The starting design is a 65-residue minibinder with no confidently predicted position on its target, a bacterial carboxymuconolactone decarboxylase-like domain-containing protein. All structures and binding effects described here are computed, not measured, and may be mistaken.

Target: MKAFKIYNSDNAKYPANNLLADIDNNLGFVPNVFAVIAESAPALKSFIELNEQFAESAFNPTSREIIQIVVSAENQCNYCVAGHTAFAEMQNVSPEIINALRSNQPIADTKLEALNQFTRLLVRNKGMVSDNEVQKFLDVGYTPAHVIEVILGICVKTFSNFANNVIGIPLDDEFAEYAWGSWNRA

Starting design: MKTMTFFSLKRYLQRRLNAIVDRRSNDDDDDDDDDDDDDDDDVAIIAVLRVIISPLLKRMSKYMF

This is the structural model for those sequences.
């Protein structure tokens, strides 16, 4: 944290100051991930727009949070796993699914488990997956648009995951009850 | 004491809604003495909470980092 500041709408430079004010107006606080990224207005604006576009994907809220929690856990981002646990609860994602993702256990629903595994495979292999692995994902009922949107979700979460892992972003009090350490370091 | 954040308020309202819905689904022991006014009040409360919560969730979605 030494080289990095947690900005607010009063001390961030235009136009980042206005972006932080908008976040505050819509959430009632500014999550520290946005406050730190505000060091670069283009980065902050791009990250907000990526989040907005991923929220408009063909995936429903459960599927979007599966992607986001799994990417964050694969990248060992405690901050984003905690935040997305809170967001998953707010969107009525099943506690069973949330607990499975946080504890590295399979999801009972086979189609959602296929999404979990495909997302993890893409992250682990840096996108280098075989035609057969892509076809398996399609065969359970996903579309080519879904493949692109998983990639979009990976990029959105990798942005915040890397920001946290480089900087050590303090977990907001609003997310404290969802704190997460990791799956397993062995 | 800090003012409750919008985020915290939304979570509080959702928990209240879930509790009312769960109570109604488990309401086996009220059938013979239940007042219809209580059921009407619950329906109205559920409707009001859903009207408040759904737009809040939509508004928050682009900031779910």
């Amino acid at each position: 944290m030494k080289a990095f500041k947690i900005y607010n709408s009063d001390n961030a430079k235009y136009p980042a100051n206005n972006l932080l004010a908008d976040i505050d107006n819509n959430l009632g606080f500014v999550p520290n991930v946005f406050a730190v990224i505000a060091e670069s207005a283009p980065a902050l604006k791009s990250f907000i727009e990526l989040n907005e576009q991923f929220a408009e994907s063909a995936f429903n809220p459960t599927s979007r949070e599966i992607i986001q929690i799994v990417v964050s856990a694969e990248n060992q981002c405690n901050y984003c796993v905690a935040g997305h646990t809170a967001f998953a609860e707010m969107q009525n994602v099943s506690p069973e699914i949330i607990n499975a993702l946080r504890s590295n256990q399979p999801i009972a629903d086979t189609k959602l488990e296929a999404l979990n595994q495909f997302t993890r495979l893409l992250v682990r292999n840096k996108g280098m997956v075989s035609d057969n692995e892509v076809q398996k994902f399609l065969d359970v009922g996903y579309t080519p648009a879904h493949v692109i949107e998983v990639i979009l979700g990976i990029c959105v979460k990798t942005f915040s995951n890397f920001a946290n892992n480089v900087i050590g972003i303090p977990l907001d009090d609003e997310f404290a009850e969802y704190a997460w350490g990791s799956w397993n370091r062995a | 004491m800090k003012t409750m954040t919008f985020f915290s308020l939304k979570r509080y309202l959702q928990r209240r809604l879930n509790a009312i819905v769960d109570r109604r689904s488990n309401d086996d022991d009220d059938d013979d003495d239940d007042d219809d006014d209580d059921d009407d009040d619950d329906v109205a409360i559920i409707a009001v909470l859903r009207v408040i919560i759904s737009p809040l969730l939509k508004r928050m979605s682009k900031y779910m980092f």

What happens when the binder's Phe7 goes to Tyr, Ser8 to Thr and Lys10 to Ser in the first helix, along with Tyr63 to Glu in the C-terminal loop?

Result: The mutant ranks lower than the starting design and is dropped. Neither has a reliable pose, so contacts cannot explain the difference.

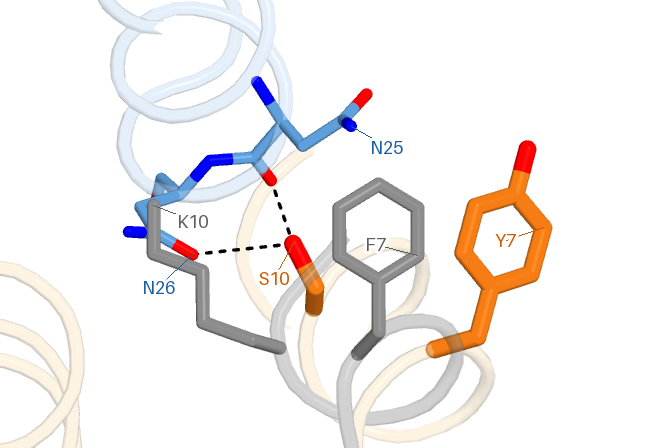
Phe7 to Tyr and Lys10 to Ser near target Asn25 and Asn26, with the old binder overlaid on the new pose, old side chains in gray, new in orange and target residues in blue. Throughout, dashed lines are the polar contacts of just the one model drawn; the text counts only contacts that most of the models share.

What do Lys10 to Arg and Arg11 to Ala do in the binder's first helix?

Result: Predicted affinity is about the same. The helix gives up a positive charge, but the binder's placement remains uncertain, leaving no contacts to interpret. The starting design stays.

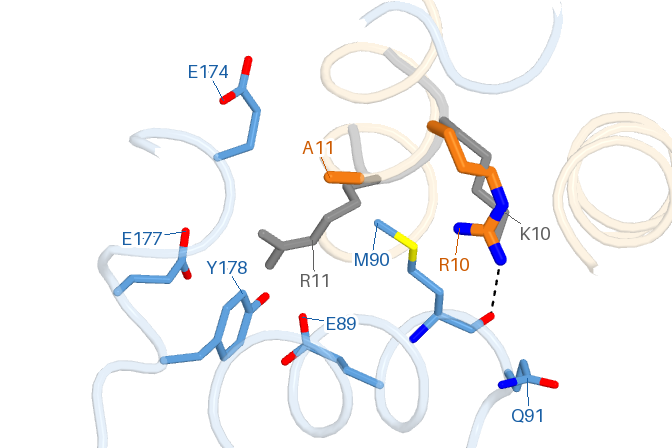
Lys10 to Arg and Arg11 to Ala, with target Glu89, Met90, Glu174 and Glu177.

How does the binder respond to Phe6 to Pro and Val21 to Glu, both in the first helix?

Result: The mutant ranks higher and becomes the best design so far. A confident pose appears, with Pro6 against the target's Asn26 and Leu27, while Glu21 only grazes target Asn92. Proline often suits the start of a helix and may steady this one, though neither edit is tested alone.

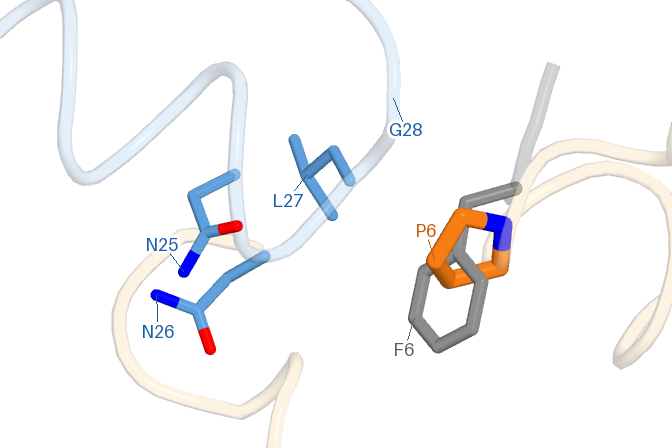
Phe6 to Pro, with target Asn25, Asn26, Leu27 and Gly28.

What follows from Lys10 to Val, Gln14 to Arg and Asn18 to Asp in the binder's first helix, plus Phe65 to His at its C-terminus?

Result: Predicted affinity increases, and all four edits are carried forward. Val10 still rests on target Met90 but lacks the lysine's hydrogen bond to that backbone. Arg14 now supplies such a bond and lies against target Asn92, which Asp18 only brushes. Binder Phe7 and Leu57 gain packing on target Ala86 and Met90, respectively, while binder Arg15 loses its packing on target Glu89.

His65 leaves the largely hydrophobic pocket that held Phe65, lined by target Pro31, Phe34, Phe87 and Phe175. It sits instead by target Asn51 and His84 and hydrogen bonds to Gln68. The gain belongs to the set, and need not mean that every edit helps.

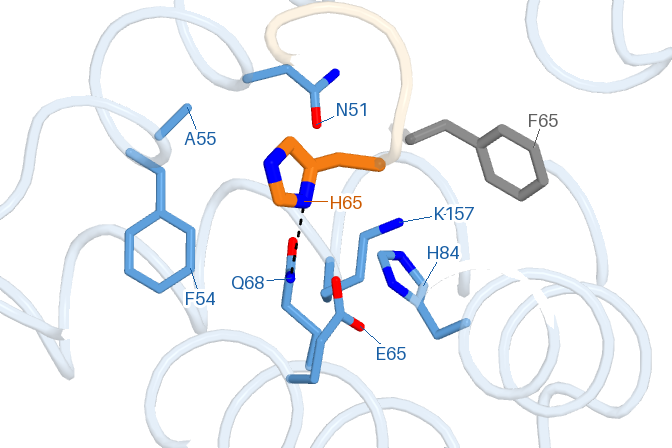
Phe65 to His, with target Asn51, Gln68, His84 and Lys157.

What is the effect of Pro6 to Ala and Phe7 to Trp at the start of the binder's first helix?

Result: The modelled interaction gets weaker, and the mutant is set aside. Ala6 barely reaches target Asn26 and Leu27, where proline fitted closely. Trp7 keeps the phenylalanine's backbone hydrogen bond to target Leu27 and its neighbours, including target Phe29, Phe87 and Phe175. Binder Arg11 and Tyr63 lose packing on target Tyr178 and Leu27, respectively. Either the smaller residue or the larger ring could be loosening the fit.

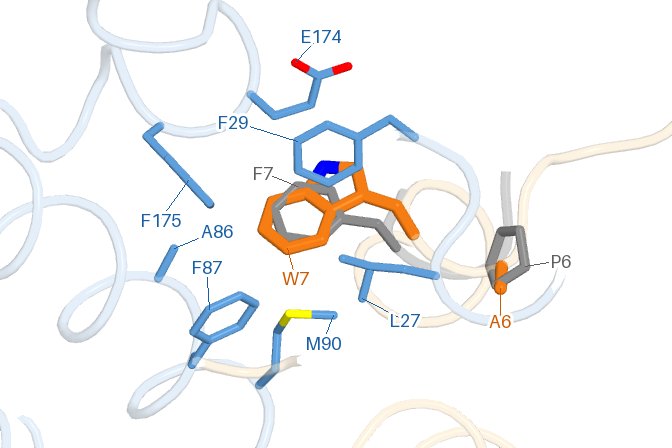
Pro6 to Ala and Phe7 to Trp, with target Leu27, Phe29, Phe87 and Phe175.

How do Lys62 to Ala and His65 to Leu play out in the binder's C-terminal loop?

Result: Predicted affinity increases sharply, making this the best design so far. Leu65 gives up the histidine's bond to target Gln68 and enters the pocket of target Pro31, Phe34, Gly83, His84, Phe87 and Phe175, its backbone hydrogen bonding to target Lys157. Binder Met64 gains a backbone bond to target His84, and Ala62 touches target Glu52 as the lysine did. Burying a nonpolar side chain among aromatic rings is the likeliest source of the gain, although the two edits are not separated.

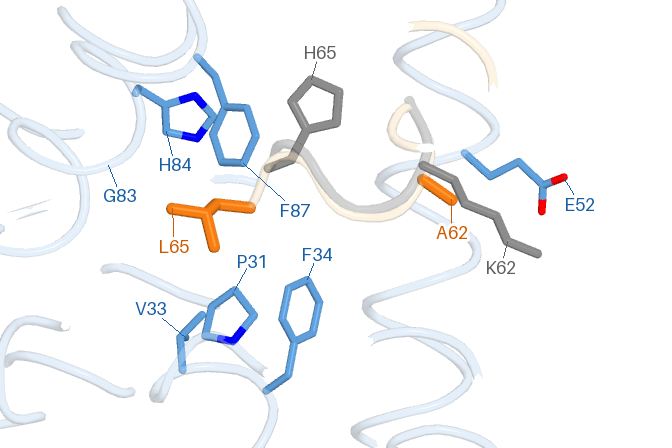
His65 to Leu and Lys62 to Ala, with target Pro31, Phe34, Glu52, His84 and Phe87.

What comes of Phe7 to Trp and Val10 to Ile in the binder's first helix, with Tyr63 to Lys and Met64 to Arg in its final loop?

Result: The mutant ranks far lower and is dropped, having no dependable pose. Tyr63 had covered target Ile23, Asn26, Leu27 and Ile48, and Met64 had lain on target Phe87 and Gln91. Positive charges plausibly suit these partly greasy surfaces poorly, but added bulk at binder positions 7 and 10, both beside target Met90, may also matter.

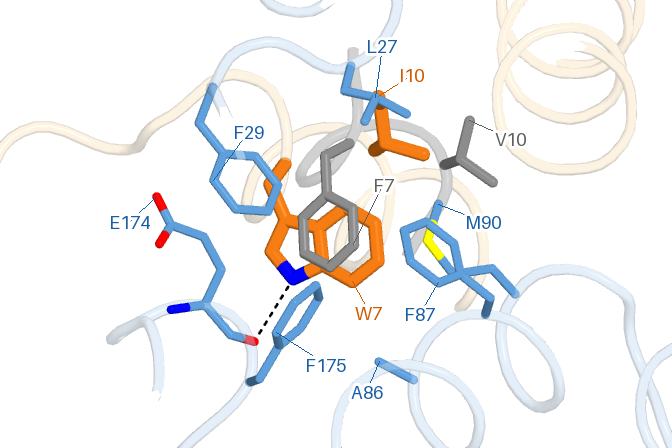
Phe7 to Trp and Val10 to Ile, with target Phe29, Phe87, Met90 and Phe175.

How does the binder fare with Arg11 to Gln and Arg14 to Asn in the first helix, Lys58 to Gln in the second, and Tyr63 to Pro in the loop?

Result: The set is computed to be very unfavorable and is not kept. Gln11 hydrogen bonds to target Glu177 and Tyr178 but cannot form the arginine's salt bridge to Glu177. Asn14 retains the bond to the backbone of target Met90 without the former packing, and position 58 makes no lasting contact either way. Pro63 no longer reaches target Ile48, while binder Arg59 and Met64 lose their bonds to target Asn26 and His84, respectively. The cost may be spread across both ends of the binder.

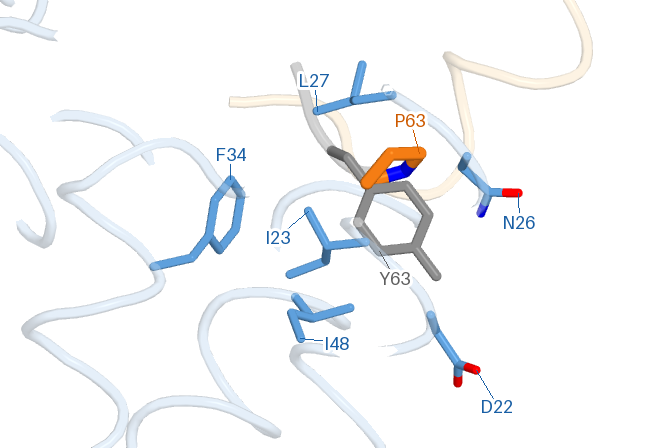
Tyr63 to Pro, with target Ile23, Asn26, Leu27 and Ile48.

What about Thr5 to Arg, just before the binder's first helix, and Met60 to Ile in its second?

Result: Predicted affinity decreases, so neither edit is adopted. Arg5 keeps the contact with target Gly28 and adds a salt bridge to target Glu174, and binder Phe7 gains packing on target Leu27. However, Ile60 touches only Leu27, where methionine spanned target Leu27 and Met90, and binder Tyr63 slips off target Leu27 and Ile48. The new charge pair apparently fails to repay the lost hydrophobic contact.

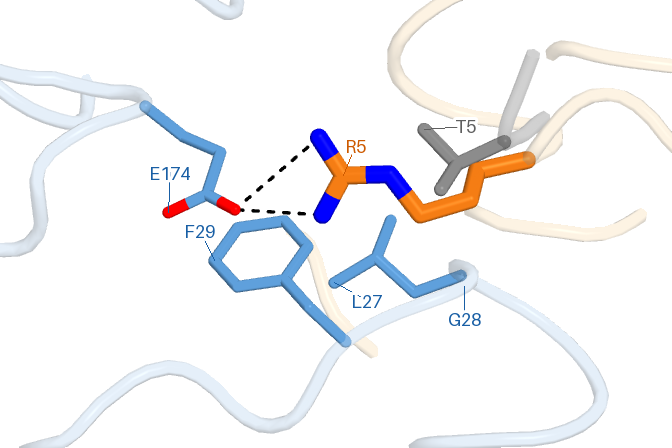
Thr5 to Arg, with target Leu27, Gly28, Phe29 and Glu174.

What happens with Phe7 to Trp in the binder's first helix and Arg59 to Tyr in its second?

Result: This mutant ranks lower and is left behind. Trp7 has the same partners as phenylalanine. Tyr59 lies on target Asn25 and Asn26 and still bonds to the Asn25 backbone, but lacks the arginine's hydrogen bond to Asn26. Binder Tyr63 gains contact with target Phe34, while binder Arg14 stops packing on target Met90. The missing bond may matter, though these mixed changes give no clear cause.

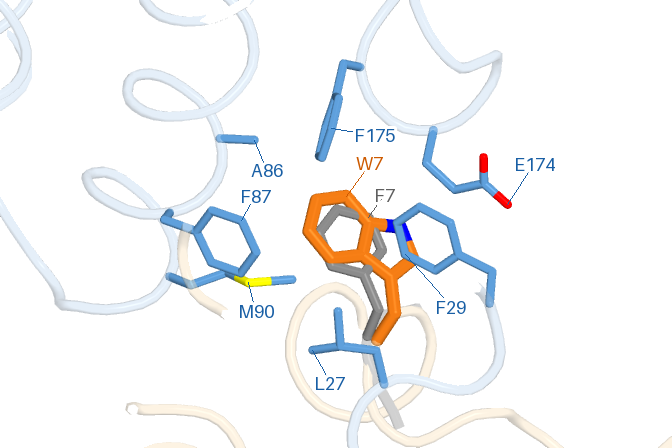
Phe7 to Trp, with target Leu27, Phe29, Phe87 and Phe175.

What do Leu57 to Glu in the binder's second helix and Tyr63 to Arg in its loop bring?

Result: The pair is computed to be strongly unfavorable and is discarded. The binder can no longer be placed with confidence. Leu57 had rested on target Met90 and Gln91, and Tyr63 on the patch around target Leu27. Both edits put charge against nonpolar surface, where shedding water is probably costly.

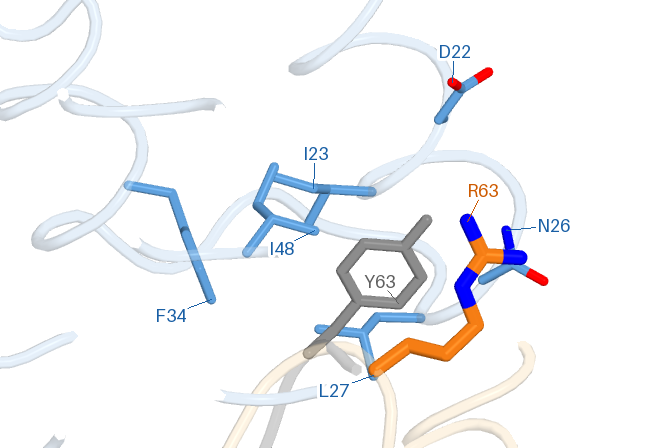
Tyr63 to Arg, overlaid on the earlier design's pose, with target Ile23, Asn26, Leu27 and Ile48.

How does the binder take Asp18 to Asn in the first helix and Ala62 to Pro in the loop?

Result: The ranking is essentially unchanged, and the best design so far stands. Asn18 skims target Asn92 as aspartate did, and Pro62 keeps the alanine's contact with target Glu52. Both positions seem peripheral enough to tolerate these swaps.

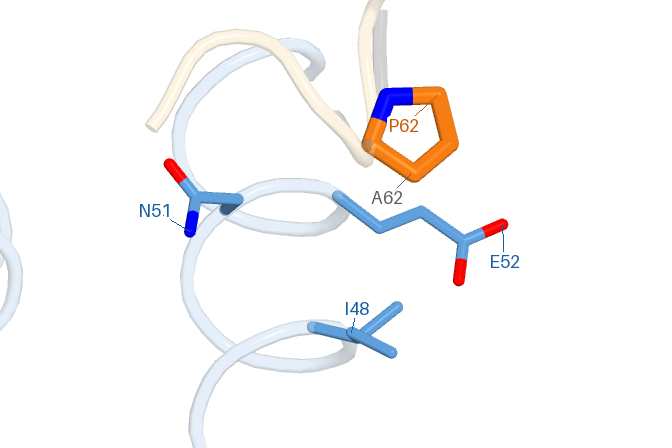
Ala62 to Pro, with target Ile48, Asn51 and Glu52.

What is the outcome of Phe7 to Val in the binder's first helix and Met60 to Tyr in its second?

Result: Predicted affinity falls steeply, and the mutant, which has no reliable pose, is dropped. Valine is probably too short to fill the phenylalanine's place among target Phe29, Phe87 and Phe175. A stiff tyrosine ring may also fit badly between target Leu27 and Met90, where flexible methionine lay.

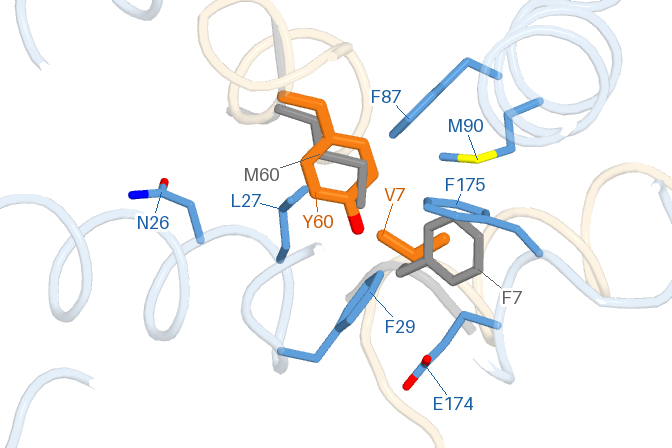
Phe7 to Val and Met60 to Tyr, with target Leu27, Phe29, Phe87 and Met90.

Where do Arg59 to Glu in the binder's second helix and Tyr63 to Trp in its loop lead?

Result: The modelled interaction gets much weaker, and the edits are not retained. Glu59 loses the hydrogen bonds to target Asn25 and Asn26 and hardly meets the surface. Trp63 keeps the tyrosine's partners and adds target Asp22, but binder Met60 leaves target Met90 and binder Arg11 loses its bond to the backbone of target Glu174. Glutamate cannot donate hydrogen bonds as arginine does, and the larger ring may shift the binder.

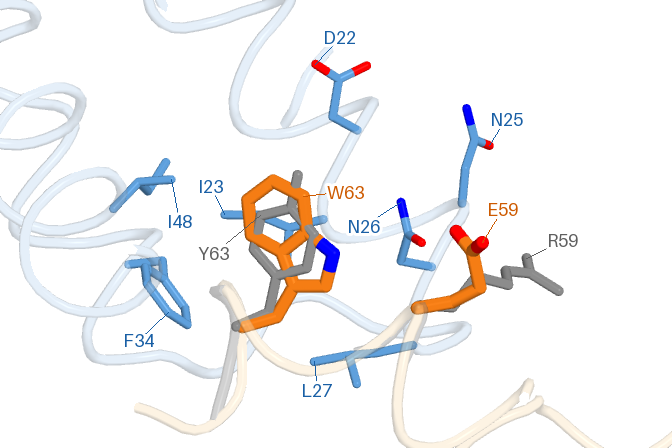
Tyr63 to Trp and Arg59 to Glu, with target Asp22, Asn25, Asn26 and Ile48.

What changes with Arg11 to Lys in the binder's first helix and Ala62 to Gly in its loop?

Result: Predicted affinity holds about level, so the best design so far remains. Lys11 preserves the salt bridge to target Glu177 and the packing on target Tyr178, though not the contacts with target Met90 and Glu174. Gly62 only grazes target Glu52 and its surroundings. Keeping a long, positive side chain at position 11 may be enough.

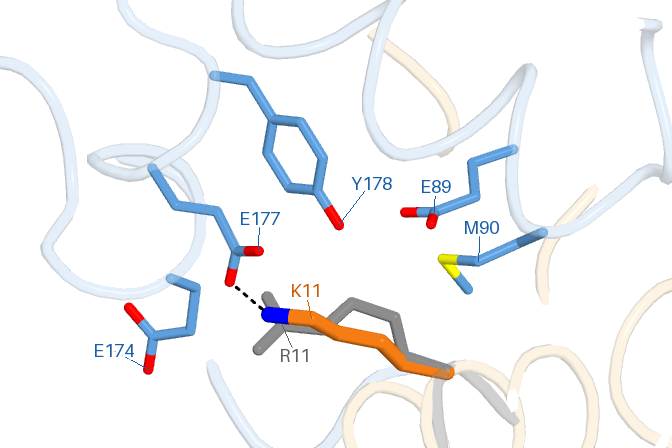
Arg11 to Lys, with target Met90, Glu174, Glu177 and Tyr178.

How do Tyr63 to Thr and Met64 to Tyr affect the binder's loop?

Result: The mutant ranks much lower and is not carried on. Thr63 still touches target Ile23, Asn26 and Leu27 but falls short of Ile48. Tyr64 lies on target Phe87 and Gln91 as methionine did, while the backbone bond to target His84 passes to binder Leu65. As with proline, a short residue at position 63 may leave the patch underfilled, though Tyr64 could share the cost.

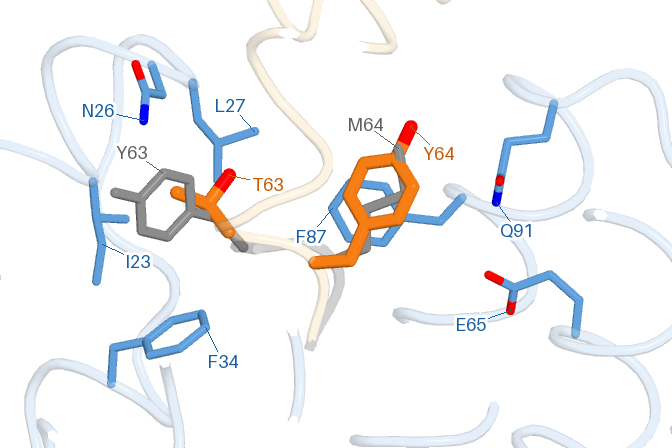
Tyr63 to Thr and Met64 to Tyr, with target Ile23, Leu27, Phe87 and Gln91.

What results from Phe7 to Ile and Arg14 to Met in the binder's first helix, with Leu57 to Ala and Arg59 to His in its second?

Result: Predicted affinity decreases greatly, no confident pose survives, and the mutant is dropped. The edits remove the binder's ring beside target Phe29 and Phe87, shorten a side chain that covered target Met90, and replace arginines that bonded to the backbones of target Met90 and Asn25. Any of these could contribute.

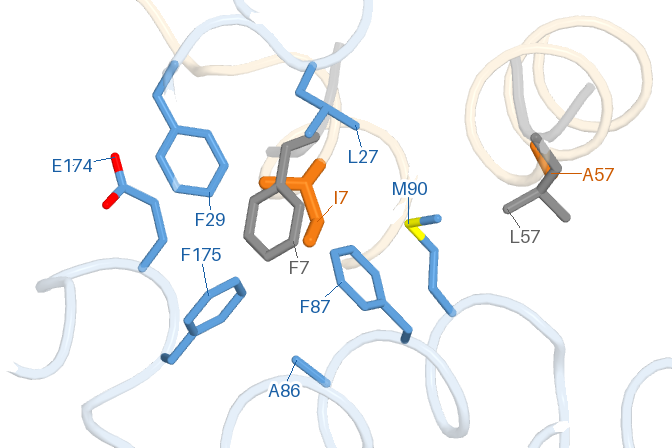
Phe7 to Ile and Leu57 to Ala, with target Phe29, Phe87, Met90 and Phe175.

The best design overall is the mutant that introduced Ala62 and Leu65, which also carries Pro6, Val10, Arg14, Asp18 and Glu21 from earlier edits. It ranks far higher than the starting design and has a confidently predicted interface.

Final design: MKTMTPFSLVRYLRRRLDAIEDRRSNDDDDDDDDDDDDDDDDVAIIAVLRVIISPLLKRMSAYML

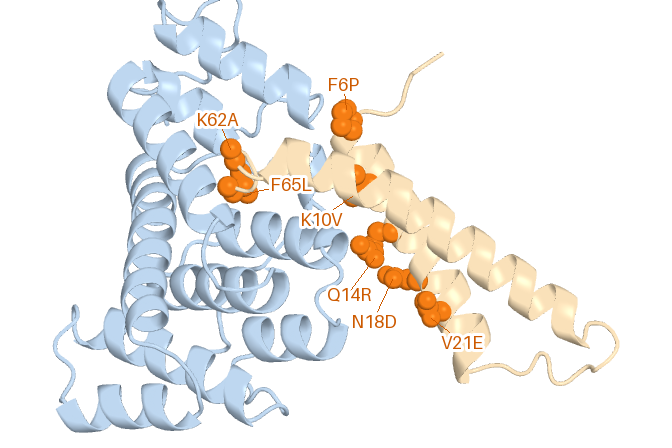
The final complex, with the target in pale blue, the binder in pale orange and side chains that differ from the start as orange spheres.

The predictions favor a binder that covers this target's hydrophobic patches with well-sized side chains, though every mutant combines edits and single preferences are inferred. They favor binder Leu65 in the pocket around target Phe34 and Phe175, Phe7 beside target Phe29 and Phe87, and Tyr63 across target Ile23, Leu27 and Ile48. Binder Val10, Leu57 and Met60 add nonpolar cover for target Met90, Met64 rests on target Phe87, and Pro6 fits against target Leu27.

Around that core, the predictions favor a positive residue at binder position 11 facing target Glu177, and hydrogen bond donors such as Arg14 and Arg59 for the target's exposed backbone. Binder Arg15 adds salt bridges to target Glu89 and Glu177, while binder positions 18 and 62 appear tolerant. The changes to avoid, by these predictions, are charge at binder positions 57, 63 and 64, a larger ring or a branched aliphatic residue in place of Phe7, a short side chain in place of Tyr63, and new salt bridges that come at the expense of hydrophobic packing.